Scientist: How does a nanobody grip a surface where greasy side chains and prolines lie among charged and polar groups? That is the problem posed by this archaeal DUF2769 domain-containing protein.

The target sequence is: MEGMKDMSEEERTQAIEKIKEVCKTFCGECPSYKGTGETELAFCALGKSNAIKEEKGCLCPSCPITGQMSLRWNYYCTRGAGKEQSAAGNAEK

The starting nanobody is: QVQLQESGGGLVQPGGSLRLSCAASGDIRSFYNTGWYRQSPGKQRELVATIFRDGGKYHVYSVKGRFTISRENAKNAWYLQMNSLKPEDTGVYYCHALSENYSESWGQGTQVTVSS

A model of the two together, with the target as the first chain:
Amino acid sequence: MEGMKDMSEEERTQAIEKIKEVCKTFCGECPSYKGTGETELAFCALGKSNAIKEEKGCLCPSCPITGQMSLRWNYYCTRGAGKEQSAAGNAEK
Amino acid sequence: QVQLQESGGGLVQPGGSLRLSCAASGDIRSFYNTGWYRQSPGKQRELVATIFRDGGKYHVYSVKGRFTISRENAKNAWYLQMNSLKPEDTGVYYCHALSENYSESWGQGTQVTVSS
């Protein structure tokens, strides 16, 4: 997140909370997130879930957050954030 | 490949209303979500609203309360009711669908112009 590294820690926290407001809707409708008991969000930025184990479908291609960040992977909840997937050489969508 | 076709765009005065329709050439029940994007001059295409497979809806903040997305599965169609239109809503509106194989389908676009 190059745009976030020049921000104060307070500014970064506020930016992440705004991202999570959008994520509540998209993750709430996501077949891989629903019913897992997971309460964390923003996996595309923060890293993979400890609770989500199955890849049952992914809404991230239509999510405004991944679009704004120009992210080109999916299943961030099981495979890791964009940075982690880039480093691992994961296939792009 | 499912093909998408928009209709209902046009010229309208501020405060006016338009209803956009998207017709799909095939069954839309398999999509993860179906929705609308817009592109204003000099800007990137942005999400406006989408409706998920289970019927849940999302509208971006700038249109919330003014625009309403809806869907008719039996007609393979979805709609955008646009009320209280403002000049900043001017742009080309595209219908969009995300398939189970993560492929995105797009319409050709319909012009919406809000001008006094």

Colleague: It has to cover the nonpolar patches without stranding polar groups away from water. All structures and binding changes here are computed, not measured. Numbering is sequential along each chain, with no antibody scheme. Each trial is compared with the reference, the best design so far, initially the starting nanobody.

Scientist: How does predicted affinity change with N33→T/T50→F?

Colleague: It falls sharply, with no reliable binding pose. In the reference, CDR1's N33 hydrogen-bonds to target S62 and CDR2's T50 rests against target F26. Threonine may not reach as far as asparagine, or phenylalanine may crowd F26; either swap could be responsible.

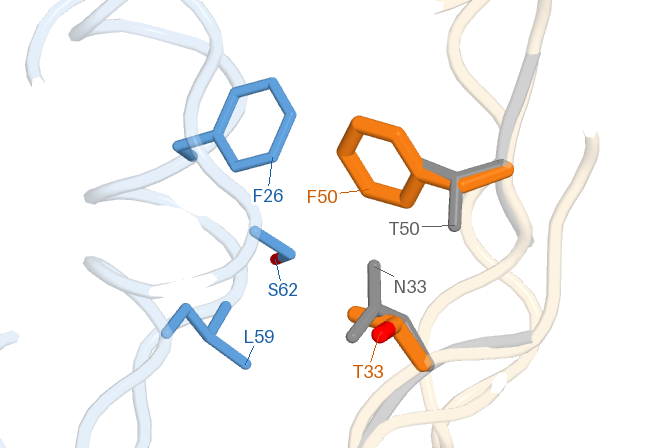
N33→T/T50→F overlaid on the reference pose near target F26, L59 and S62, with old side chains gray, new ones orange and target residues blue. Here and below, any dashes link polar atoms that lie close in one sampled model; only those that persist from model to model count as bonds in the text.

Scientist: Would Y58→I/L98→E make the predicted hold firmer?

Colleague: No, far weaker, and the placement becomes uncertain. Y58 in CDR2 covers the target's helical V22, T25 and F26, while L98 in CDR3 meets target L59 and P61. Losing a broad ring or putting a charge against hydrocarbon could each be costly.

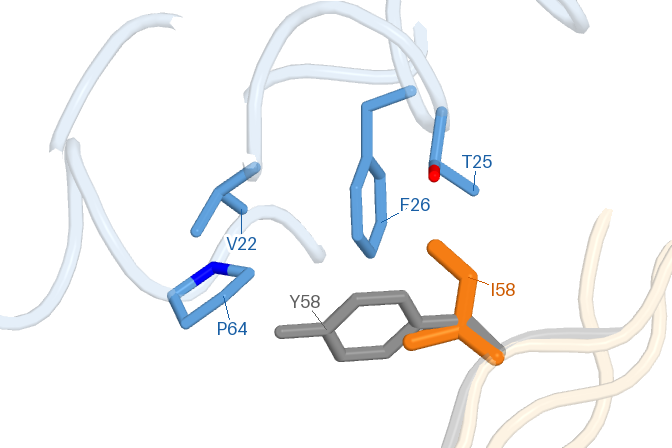
Y58→I overlaid on the reference pose near target V22, T25, F26 and P64.

Scientist: With F52→V, does the modelled binder hold on any differently?

Colleague: Yes, it loses hold badly, leaving no dependable pose. CDR2's F52 spans target T25, F26, E29 and L59. Valine is also hydrophobic, but probably too short to bridge from the helices to that loop leucine.

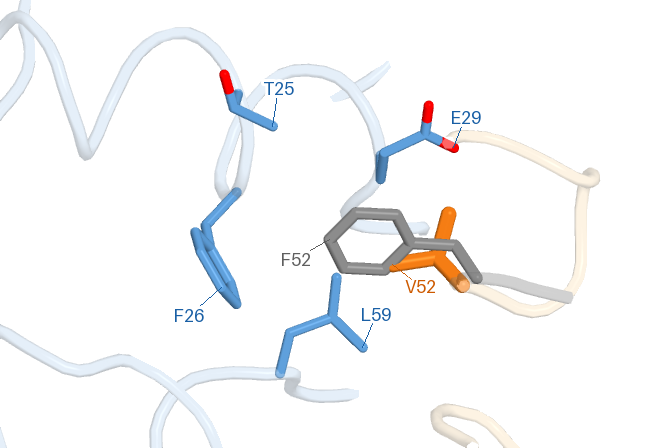
F52→V overlaid on the reference pose near target T25, F26, E29 and L59.

Scientist: If Y32→L is the only difference, does predicted binding stay the same?

Colleague: Yes, roughly, so the reference stands. CDR1's Y32 lies against target loop residues G57 and L59. Leucine keeps both and adds target C58, suggesting that this spot needs neither a ring nor a hydroxyl.

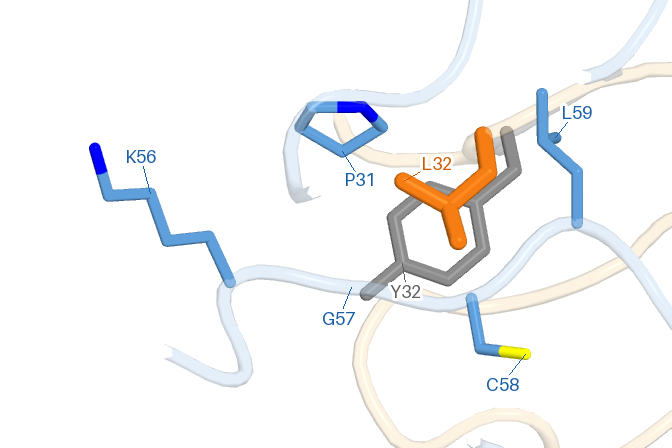
Y32→L beside target G57, C58 and L59.

Scientist: Is predicted binding enhanced by Y32→L/L98→F?

Colleague: No, greatly diminished, with no trustworthy pose. Since Y32→L alone is tolerated, suspicion falls on L98→F. A rigid ring may not fit where leucine nestles against target L59 and P61.

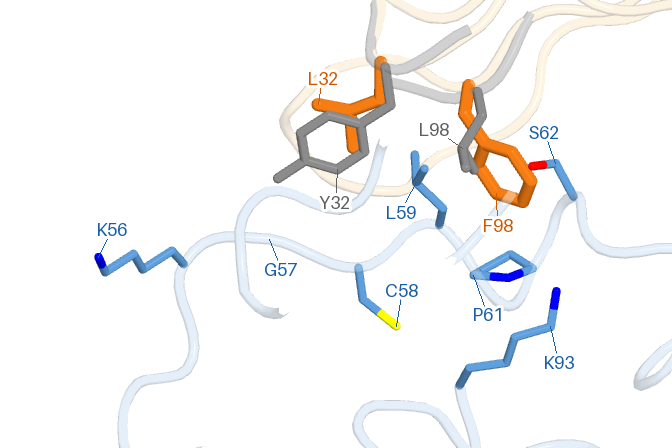
Y32→L/L98→F overlaid on the reference pose near target G57, C58, L59 and P61.

Scientist: What happens to predicted affinity with D54→N/Y58→F?

Colleague: It drops steeply, and the pose is unresolved. CDR2's D54 forms a salt bridge with target K34 but sits near the like-charged target E29. Asparagine removes that charge, while phenylalanine removes only a hydroxyl from the ring on target V22, T25 and F26. These contacts don't explain so large a drop.

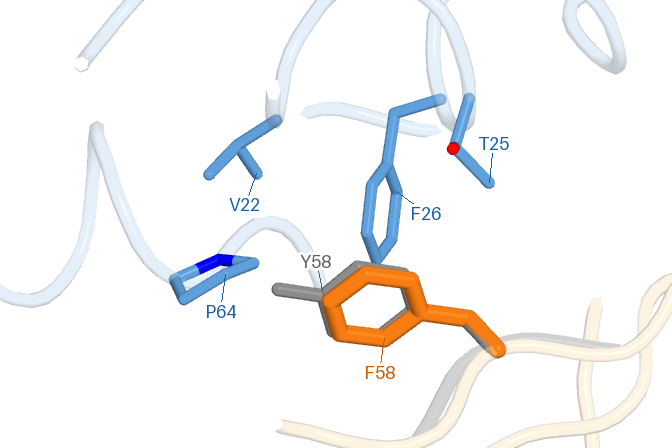
Y58→F overlaid on the reference pose near target V22, T25, F26 and P64.

Scientist: Would E104→T give a firmer predicted grip?

Colleague: No, a much weaker one, without a convincing pose. CDR3's E104 makes a salt bridge with target K93. Threonine is short and neutral, so losing that pairing is the likely cause.

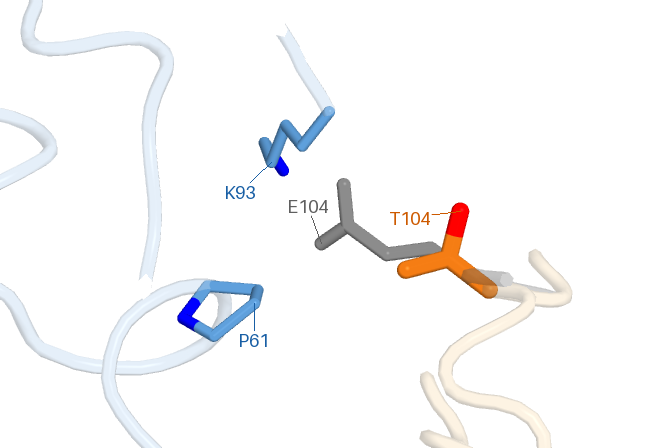
E104→T overlaid on the reference pose near target P61 and K93.

Scientist: Does N33→H/Y102→W alter the modelled hold?

Colleague: Yes, it weakens greatly, and no pose is credible. Binder N33 bonds to target S62; CDR3's Y102 contacts target C58, P61 and Y75, also hydrogen-bonding to the last. Both replacements are bulkier and could disturb the fit, but their effects can't be separated.

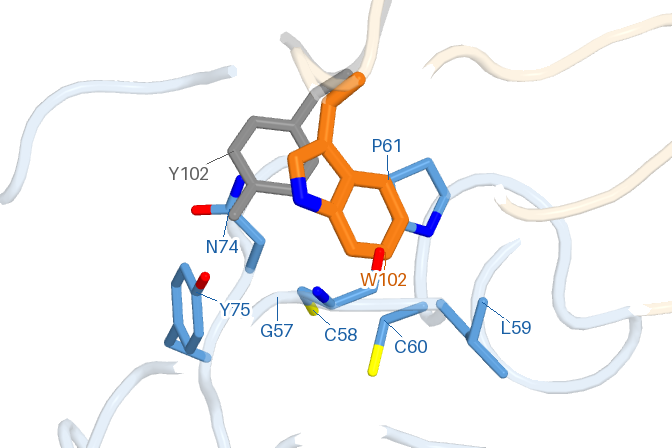
Y102→W overlaid on the reference pose near target C58, P61 and Y75.

Scientist: With only F52→E, is predicted binding unchanged?

Colleague: No, it decreases heavily, with the placement again in doubt. Glutamate would bring a charge to target F26 and L59, close to the acidic E29. Together with the valine result, this suggests that binder position 52 needs a large nonpolar surface.

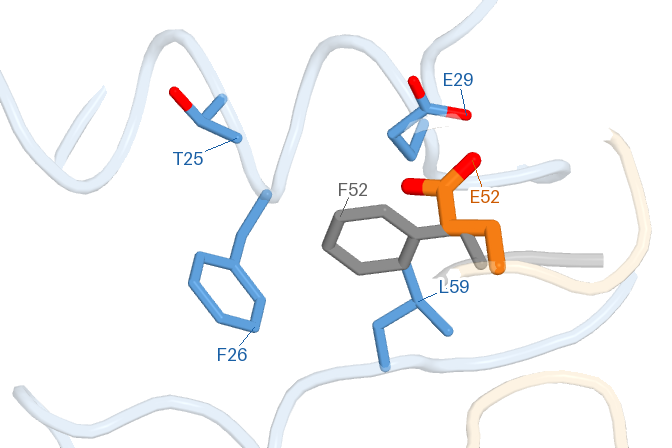
F52→E overlaid on the reference pose near target T25, F26, E29 and L59.

Scientist: Does D54→S/Y58→W enhance predicted binding?

Colleague: Yes, and this becomes the reference. Binder S54 gives up the salt bridge to target K34, but replaces the repulsion from E29 with a hydrogen bond. Binder W58 keeps target V22, T25 and F26 and reaches P64, while the nanobody's framework L47 gains contact with F26. Better charge matching and broader nonpolar coverage could both help, though neither swap is tested alone.

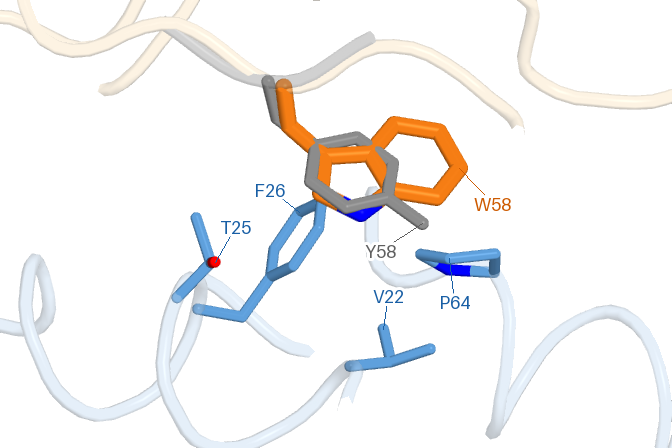
Y58→W beside target V22, T25, F26 and P64.

Scientist: How does predicted affinity respond to Y102→I?

Colleague: It rises, so this swap is carried forward too. In the outgoing reference, binder Y102 touches target C58 and Y75, hydrogen-bonding to the latter. Isoleucine loses that bond but contacts both residues plus P61, which binder E104 now touches as well. A compact hydrophobe seems to let CDR3 settle against the proline.

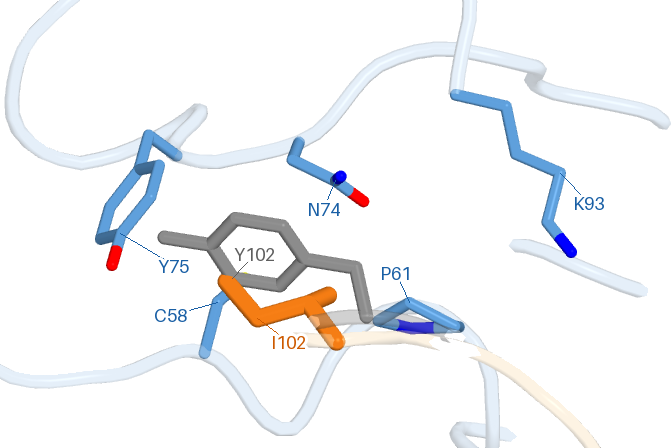
Y102→I beside target C58, P61 and Y75.

Scientist: Would G56→R tighten the predicted hold?

Colleague: No, it is about as firm as before, and the swap isn't kept. CDR2's G56 only grazes target E29. Arginine lies against T25 and E29 and hydrogen-bonds to T25, but immobilizing a long, well-hydrated side chain may offset those gains.

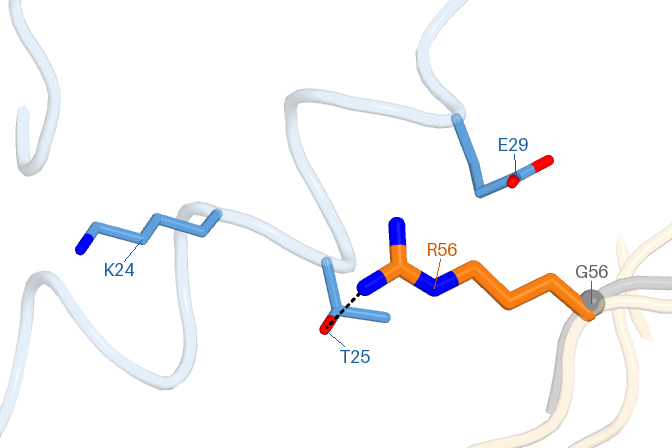
G56→R beside target K24, T25 and E29.

Scientist: Does the modelled grip change with Y32→W/L98→D?

Colleague: Yes, it loosens drastically, leaving no reliable pose. Binder Y32 now rests on target P31 as well as G57 and L59, and tryptophan might crowd them. Aspartate would put a charge where binder L98 covers target L59 and P61. Every replacement of L98 accompanies a large loss, though always alongside another swap.

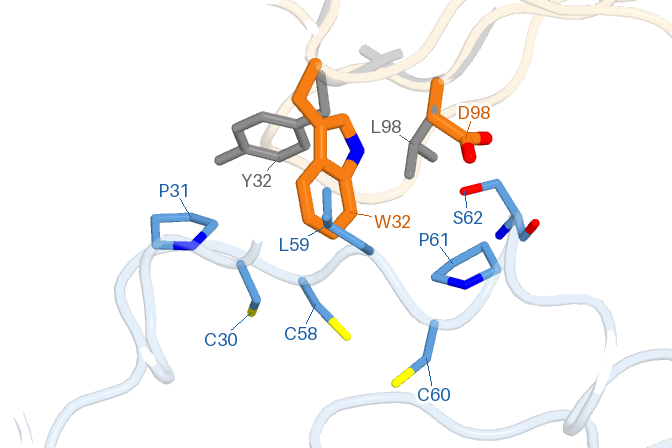
Y32→W/L98→D overlaid on the reference pose near target P31, L59 and P61.

Scientist: Does predicted binding stay level with Y32→T/F52→L?

Colleague: No, it decreases greatly, and the pose is doubtful. Both swaps shrink side chains that meet target L59, so that patch may be left poorly covered. The individual costs are unknown.

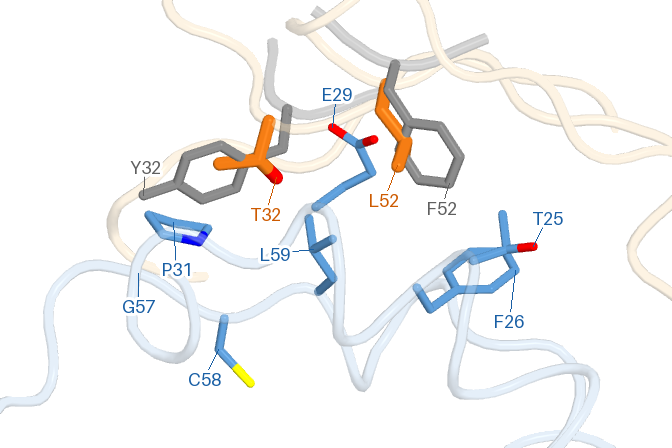
Y32→T/F52→L near target F26, P31, G57 and L59.

Scientist: Is predicted binding improved by N33→E/F52→I?

Colleague: No, much diminished, with no settled placement. Unlike asparagine, glutamate can't donate a side-chain hydrogen bond to target S62, and isoleucine lacks the ring that spans target F26 and L59. Either could account for the loss.

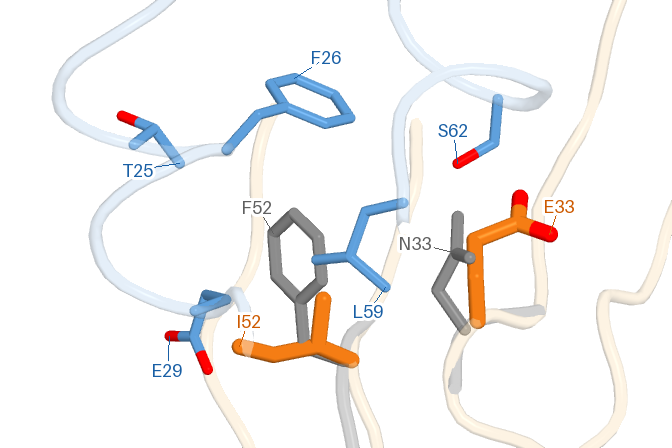
N33→E/F52→I overlaid on the reference pose near target F26, L59 and S62.

Scientist: What does G56→S/K57→T do to predicted affinity?

Colleague: It holds steady, so the reference stays. Binder S56 gains a hydrogen bond to target E29, while T57, like the lysine before it, just brushes target T25. At this edge of CDR2, a new bond may merely replace one with water.

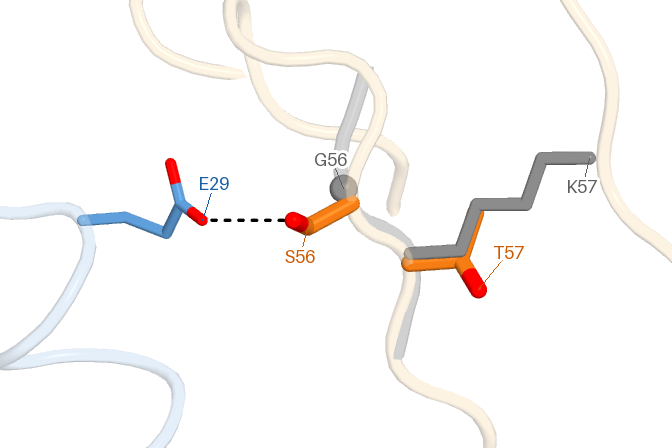
G56→S/K57→T beside target E29.

Scientist: Which design comes out best overall?

Colleague: The one carrying D54→S/Y58→W/Y102→I. It is predicted to bind far better than the start, with moderate confidence in its interface.

Its sequence is: QVQLQESGGGLVQPGGSLRLSCAASGDIRSFYNTGWYRQSPGKQRELVATIFRSGGKWHVYSVKGRFTISRENAKNAWYLQMNSLKPEDTGVYYCHALSENISESWGQGTQVTVSS

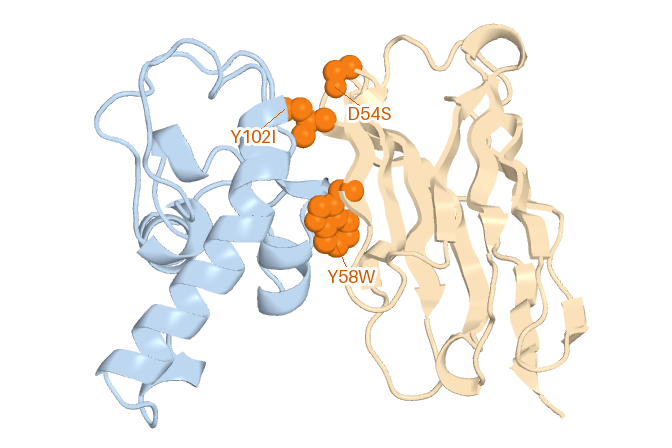
The final complex, with the target pale blue, the binder pale orange and side chains that differ from the start as orange spheres.

Scientist: So what does this target want from a binder?

Colleague: The predictions favor nonpolar coverage shaped to each patch. On the binder, that means F52 bridging target F26 and L59, a broad W58 over T25, F26 and P64, and aliphatic L98 and I102 around P61. Tyrosine or leucine serves at binder position 32.

Among polar contacts, they favor keeping the binder's acidic E104 opposite target K93. Paired swaps more tentatively support binder N33 bonding to target S62, a small T50 beside F26, and a neutral S54 bonding to E29.

They argue against shrinking or charging binder position 52, and probably against a charge or ring at 98. Extra hydrogen bonds from binder position 56 bring no clear predicted benefit.